# Substitutions in a nanobody against 14 kDa phosphohistidine phosphatase

The target, 14 kDa phosphohistidine phosphatase: MCTQTKAAALMANIPLADIDPSGVFKYVLIRVHSKETDDDAEVDIVRGYGWAEYHADIYDKVSEELERSGDLDCECIGGGRIKHDAQAKKIHVYGYSMGFGRANHAVSTEKLKARYPDYEVTWDNEGY

The starting nanobody, numbered sequentially rather than by an antibody scheme: QVQLVETGGGLVQTGGSLRLSCKASGRTYRIAGMGWFRQAPGKERDFVAKIIFIFGITTYADSVKGRFTISRDNASNMVYLLMNNLKPEDTAVYYCAAQGEKEELSDDEDSFDYWGQGTQVTVSS

Here is the predicted structure of the unmutated complex.
Amino acid sequence: MCTQTKAAALMANIPLADIDPSGVFKYVLIRVHSKETDDDAEVDIVRGYGWAEYHADIYDKVSEELERSGDLDCECIGGGRIKHDAQAKKIHVYGYSMGFGRANHAVSTEKLKARYPDYEVTWDNEGY
Amino acid sequence: QVQLVETGGGLVQTGGSLRLSCKASGRTYRIAGMGWFRQAPGKERDFVAKIIFIFGITTYADSVKGRFTISRDNASNMVYLLMNNLKPEDTAVYYCAAQGEKEELSDDEDSFDYWGQGTQVTVSS
Repeated sequence: MCTQTKAAALMANIPLADIDPSGVFKYVLIRVHSKETDDDAEVDIVRGYGWAEYHADIYDKVSEELERSGDLDCECIGGGRIKHDAQAKKIHVYGYSMGFGRANHAVSTEKLKARYPDYEVTWDNEGY
Repeated sequence: QVQLVETGGGLVQTGGSLRLSCKASGRTYRIAGMGWFRQAPGKERDFVAKIIFIFGITTYADSVKGRFTISRDNASNMVYLLMNNLKPEDTAVYYCAAQGEKEELSDDEDSFDYWGQGTQVTVSS
């Protein structure tokens, strides 16, 4: 009785959003999908960190970690910036990546709202 | 890792035209812009032209404005330099170069992180 692929099981343990606890930093939206041709499992995840000089630095680190098992493939489907004001409980998603283009910030916001249900999470397509 | 390979160099007469191509491979998502430099014998490597990918913004050295056109094919990771009305002083080794994302993208050689091996362009009198 097989009710779940290995890729789907791995994806269930991947946080939909993981970002620095405060500050203004670059973020990427990453599509994670199964390497198996007949497995349509996929999930989009948000990752943003102040240590990153480039959007690609975040993508390289996260994709390398997720692809290590050999069961998952990643692609970056855009980037931007996040302002995380933990004291005010506000997150703002905006901007774009010069290399990856603008993420669909509405999608990113949905992931962040789920992670921070008591926050005001907003977005726009302005700035860098 | 990003690799850049130039093609299209050669010998052309004054007033002629030539198109250089540069193919990027590897982690091409790290590239924010690509361009061309050139180096004549005994001289420093000089900026020629570049294109910034996200908005298609092009920049040219004054010496080539109106004669050279840089363009990009997103689907193939190719950048082209169309060189019209060539002059003997355009004779040089032409290098494809790529720069990563930064707050400011300058035309200085030091701003470019990846380099091709170069292709010779010779313009005869």

Binding was never measured; every structure and outcome here is a computed prediction.

## 1. Y29H

The first mutant carried Y29H and was predicted to bind about as tightly as the starting design, which remained the incumbent. In CDR1, Y29 had rested against the target's A56, Y59, D60 and F100 and hydrogen-bonded to D60. Histidine also offers a ring and hydrogen bonding, which may explain the tolerance, but the mutant could not be placed reliably on the target.

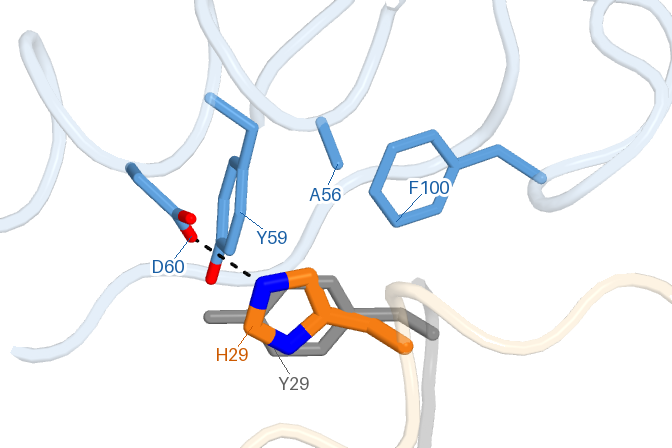
Y29H, with the old side chain in gray, the new one in orange, and target residues A56, Y59, D60 and F100 in blue. These views use one predicted model apiece and draw its polar contacts as dashes; the text goes by what most predictions agree on, which may be fewer bonds.

## 2. R27Y+A32F

Against the target, the R27Y+A32F form was predicted to perform worse than the incumbent. In CDR1, R27 had formed a salt bridge with target D60, and A32 had touched target M98. Losing the charge or crowding M98 could have been responsible, but the substitutions came together and the modelled complex was uncertain.

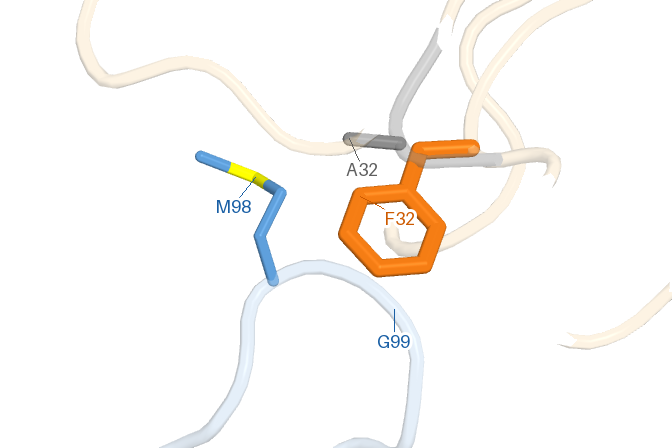
A32F with target residues M98 and G99.

## 3. Y29D+E103P

The Y29D+E103P mutant looked like a worse binder in the prediction. Aspartate replaced an aromatic ring with a negative charge near target D60, while proline removed the CDR3 carboxylate that had paired with target R81. Either could have hurt, and no dependable structure emerged to show what happened.

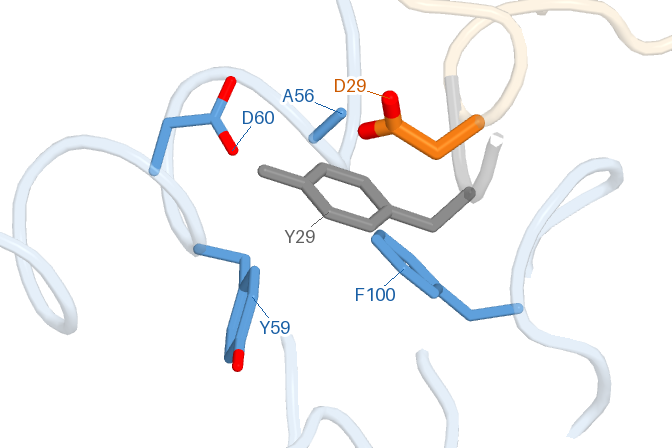
Y29D with target residues A56, Y59, D60 and F100.

## 4. A32L

A32L was classified as reducing predicted affinity, and its position on the target was unclear. Both mutants that enlarged binder A32 had now lost ground, suggesting little spare room where its methyl group met target M98.

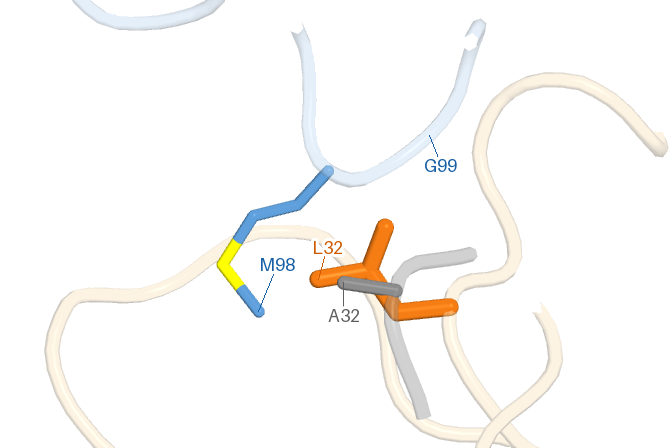
A32L with target residues M98 and G99.

## 5. R30Y

R30Y was judged, computationally, to be a far better binder and became the incumbent. In CDR1, arginine had touched target A56 and formed salt bridges with D57 and D60. Tyrosine lay against all of these helical residues and hydrogen-bonded to D57. A ring with a polar tip apparently suited this surface better than a flexible positive side chain, despite the nearby acids.

Elsewhere, binder R27 gained packing against target D60, binder Y29 left target A56, and binder E103 traded its salt bridge with target R81 for contact with Y128.

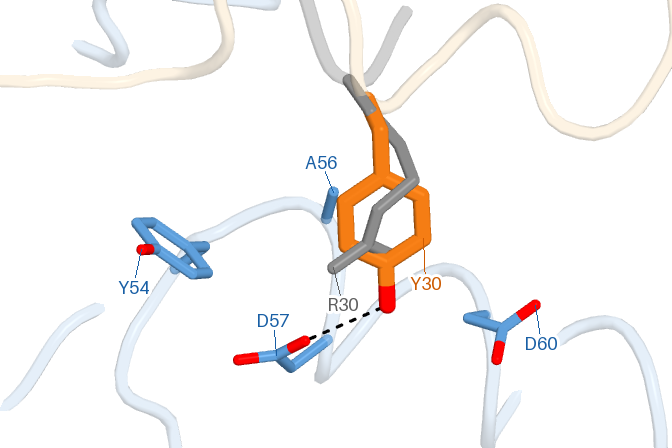
R30Y with target residues Y54, A56, D57 and D60.

## 6. Y30W

Next came Y30W, which was predicted to bind far more loosely than the incumbent. Tryptophan reached target Y54 and retained A56, but gave up the packing on D57 and D60 and the hydrogen bond to D57. New contacts, including a salt bridge from binder R27 to target D57, did not compensate. Tyrosine's size and hydroxyl therefore seemed to matter beyond aromaticity alone.

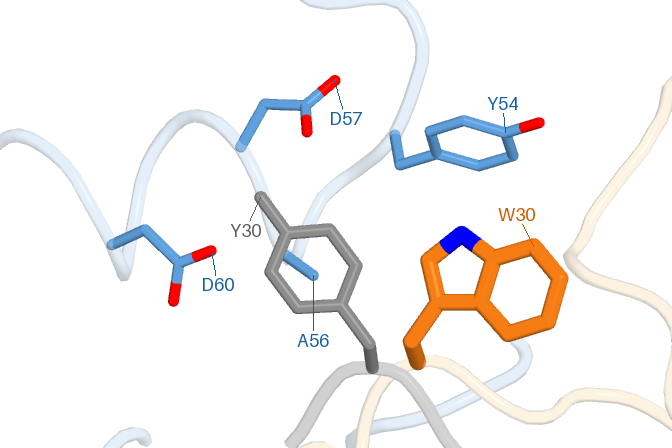
Y30W with target residues Y54, A56, D57 and D60.

## 7. Q99A+S106G

The Q99A+S106G form performed on a par with the incumbent in the model and was not kept. Neither CDR3 position engaged the target consistently, before or after. Binder E103 lost target Y128 and binder L105 lost target M98, so contacts could disappear without an evident cost.

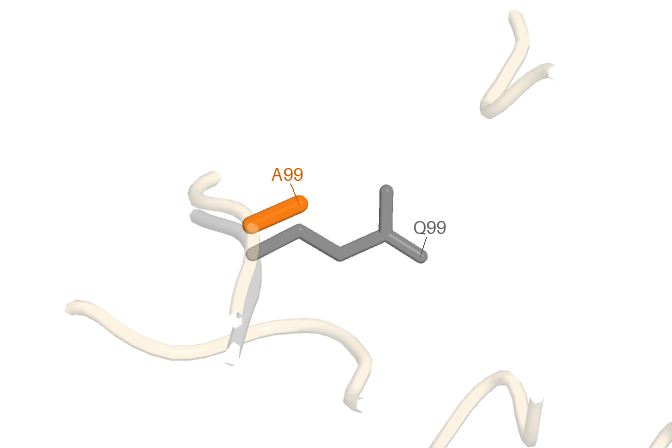
Q99A, with no target residue close enough to be drawn.

## 8. M34S+G100L

The M34S+G100L mutant looked like a far better binder in the prediction, and both substitutions were carried forward. In CDR3, G100 had made no lasting target contact, whereas leucine settled against target Y54. Binder Y30 also reached Y54, while binder E101 let go of it.

Covering that ring with a nonpolar side chain offered a plausible explanation. Position 34 in CDR1 had no stable contact in either form, but an indirect contribution from M34S could not be excluded.

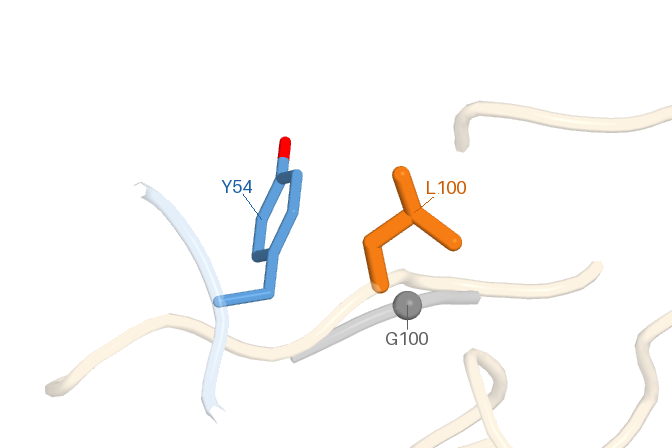
G100L with target residue Y54.

## 9. L100E

L100E was classed as sharply reducing predicted affinity. Where leucine had packed against target Y54, glutamate only grazed it. A charged group that favors water was probably a poor replacement for hydrophobic contact with the ring.

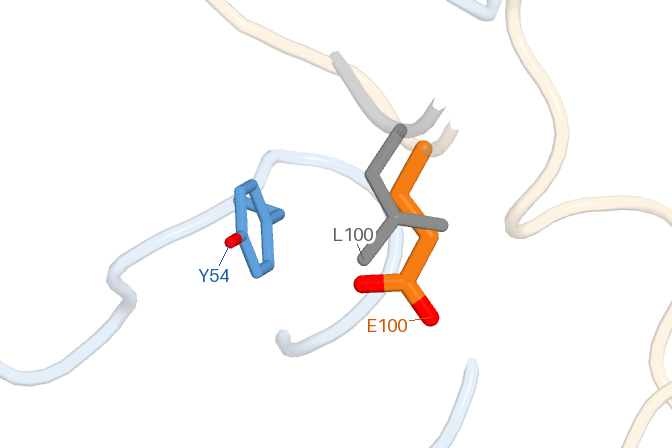
L100E with target residue Y54.

## 10. L100Y

The computed verdict on L100Y was a probably neutral change, so leucine stayed. Tyrosine preserved the packing against target Y54. Binder E101 regained Y54 and exchanged its hydrogen bond to target Y128 for one to S97. Position 100 thus appeared to accept either an aliphatic or an aromatic surface.

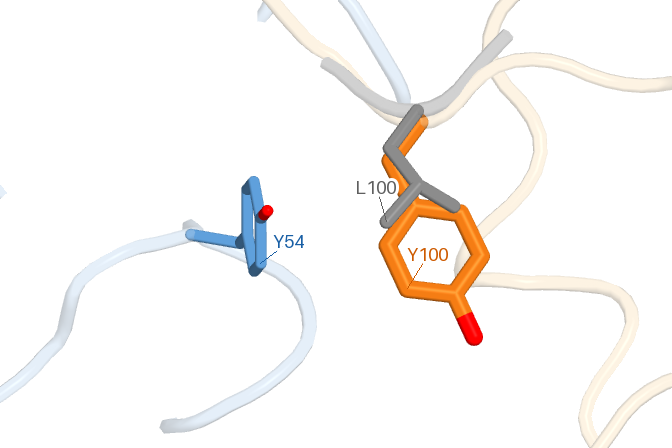
L100Y with target residue Y54.

## 11. Y30R

The reversion Y30R was evaluated next, and its predicted binding was far looser than the incumbent's. Tyrosine had spanned target Y54, A56, D57 and D60, with a hydrogen bond to D57. Arginine yielded no trustworthy arrangement, but the preference for tyrosine had now held in two sequence backgrounds.

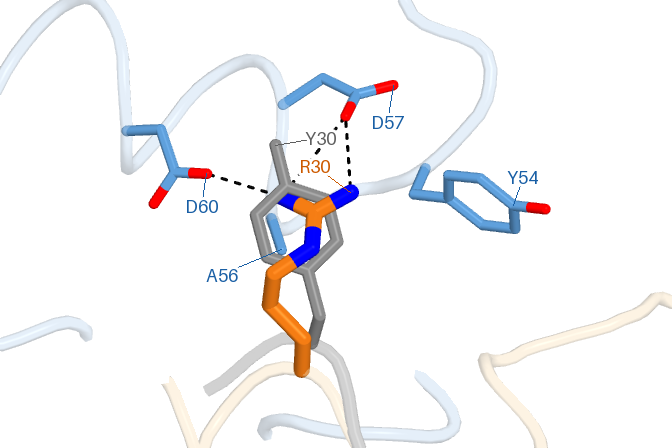
Y30R with target residues Y54, A56, D57 and D60.

## 12. E104Y

Against the target, the E104Y form was predicted to perform better, and it became the incumbent. Neither glutamate nor tyrosine at this CDR3 position touched the target persistently, so the contacts did not explain the gain.

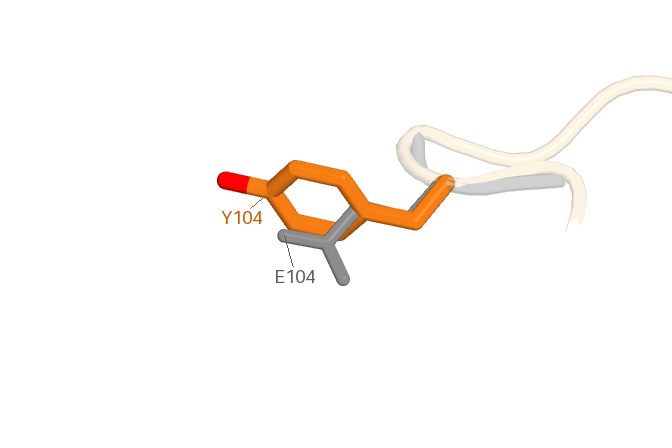
E104Y, with no target residue near enough to be drawn.

## 13. I52L+E103D

The I52L+E103D mutant looked like a far worse binder in the model. In CDR2, I52 had only brushed target M98, while E103 in CDR3 had leaned on target Y128. Neither replacement held a contact. Binder Y104 took over from L105 against target M98, and binder E101 and K102 met target Y54. Two chemically conservative substitutions seemed to have rearranged CDR3, though their effects could not be separated.

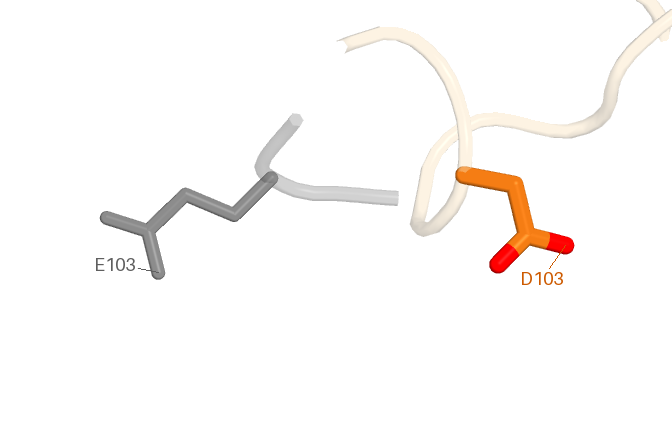
E103D, with the old binder laid onto the new pose and no target residue close enough to be drawn.

## 14. I52Y

I52Y was classified as strongly affinity-reducing in the prediction. Tyrosine found no stable partner, and within CDR2, F55 lost target M98 while I54 gained target G99. Although isoleucine had scarcely reached the target, its shape may have helped position these neighbors.

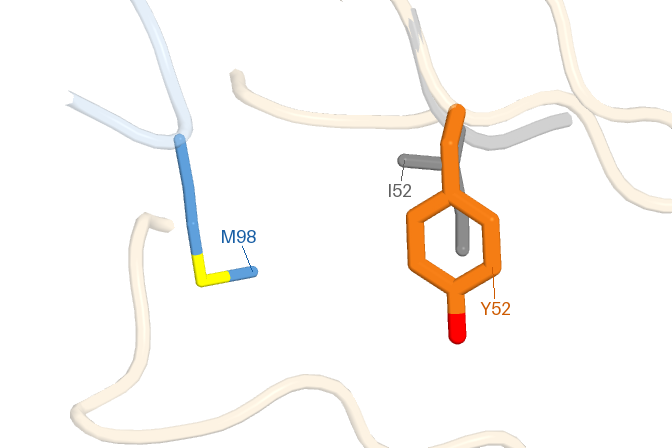
I52Y with target residue M98.

## 15. L105N

L105N was assessed as a far worse binder by the model. This CDR3 leucine had lain against target M98, and the polar asparagine kept no regular contact. Lost hydrophobic packing was a plausible cause, but perhaps not the whole one, since Q99A+S106G had shed the same contact without a clear penalty.

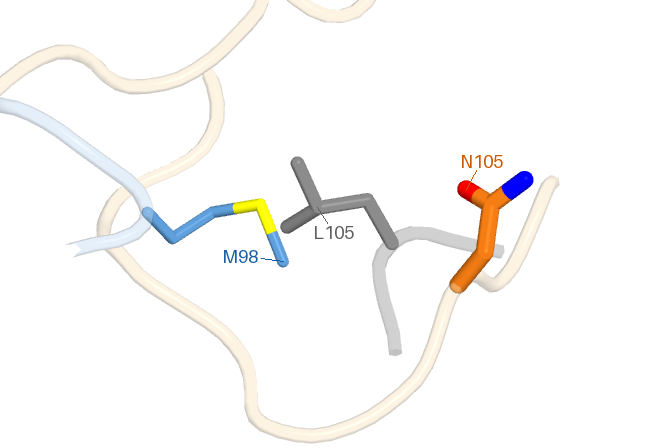
L105N with target residue M98.

## 16. K102R

With K102R, the nanobody was expected to bind about as tightly as the incumbent, and lysine was retained. Both side chains at this CDR3 position merely skimmed target M98 and Y128. Keeping the same charge at a marginal contact probably changed little.

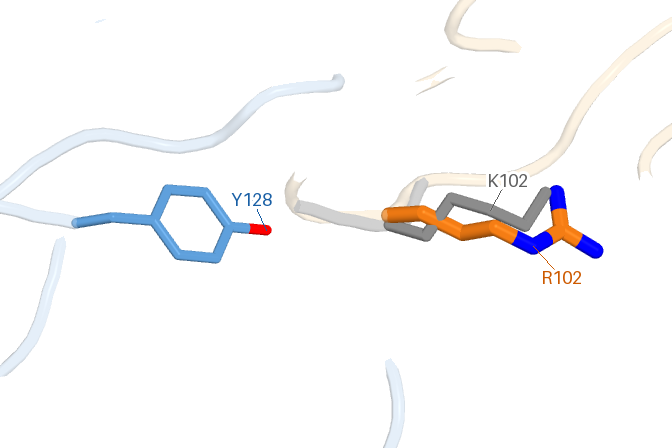
K102R with target residue Y128.

## 17. R27L+Y29A

The R27L+Y29A form was predicted to perform far worse than the incumbent. Leucine lost R27's packing and salt bridge with target D60. Alanine still touched target F100, but lost Y29's packing on target Y59 and D60 and its hydrogen bond to D60. Binder Y30 gained a hydrogen bond to D60, while binder E101 lost its bond to target Y128. Thinning the contacts around D60 likely mattered, though neither substitution was tested alone.

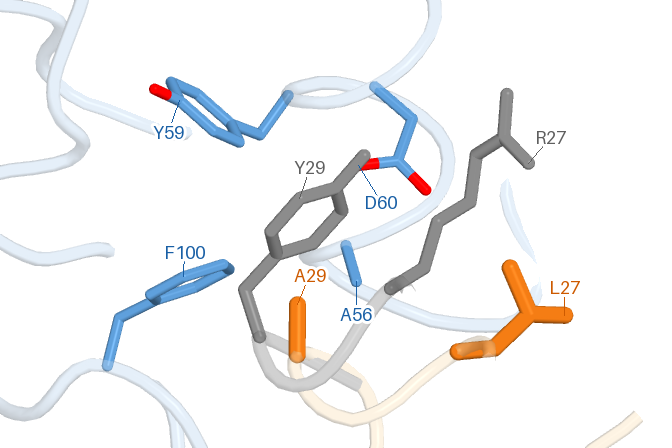
R27L+Y29A with target residues A56, Y59, D60 and F100.

## The resulting design and the target's preferences

The best design overall carried R30Y+M34S+G100L+E104Y. It was predicted to bind far better than the start, with a confidently modelled interface.

Its sequence: QVQLVETGGGLVQTGGSLRLSCKASGRTYYIAGSGWFRQAPGKERDFVAKIIFIFGITTYADSVKGRFTISRDNASNMVYLLMNNLKPEDTAVYYCAAQLEKEYLSDDEDSFDYWGQGTQVTVSS

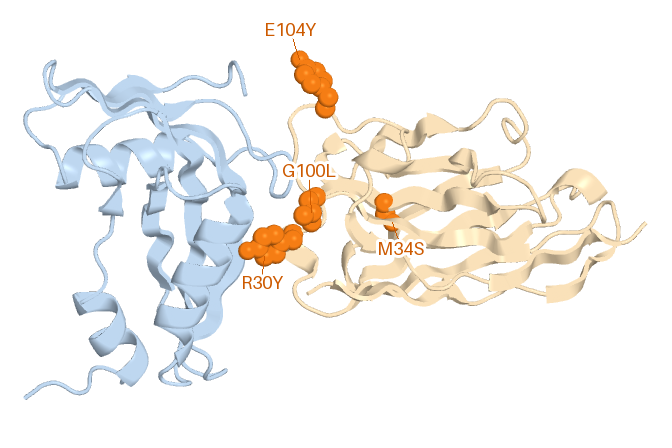
The whole final complex, with the target in pale blue, the binder in pale orange, and side chains that differ from the start as orange spheres.

Along the target helix bearing A56, D57, Y59 and D60, the predictions favored tyrosine at binder position 30, combining packing with a hydrogen bond. Beside it, binder R27 supplied a positive charge for target D60, and binder Y29 a polar ring, for which histidine was a tolerated alternative. Target Y54 was best served by leucine or tyrosine at binder position 100, modelled alongside binder S34.

Around target Y96 and M98, the favored surface was nonpolar: a small A32, with I54, F55 and L105 as the binder's larger side chains. Binder E101 hydrogen-bonded to target H55 and Y128, and binder E103 rested on Y128. Binder I54, F55 and E101 were never varied, so their roles rested on modelled contacts alone. The binder's I52 and Y104 were favored despite little or no direct contact.

In the binder, the predictions argued against extra bulk at 32, tyrosine at 52, arginine or tryptophan at 30, glutamate at 100, asparagine at 105, and removing the charge at 27 together with the ring at 29.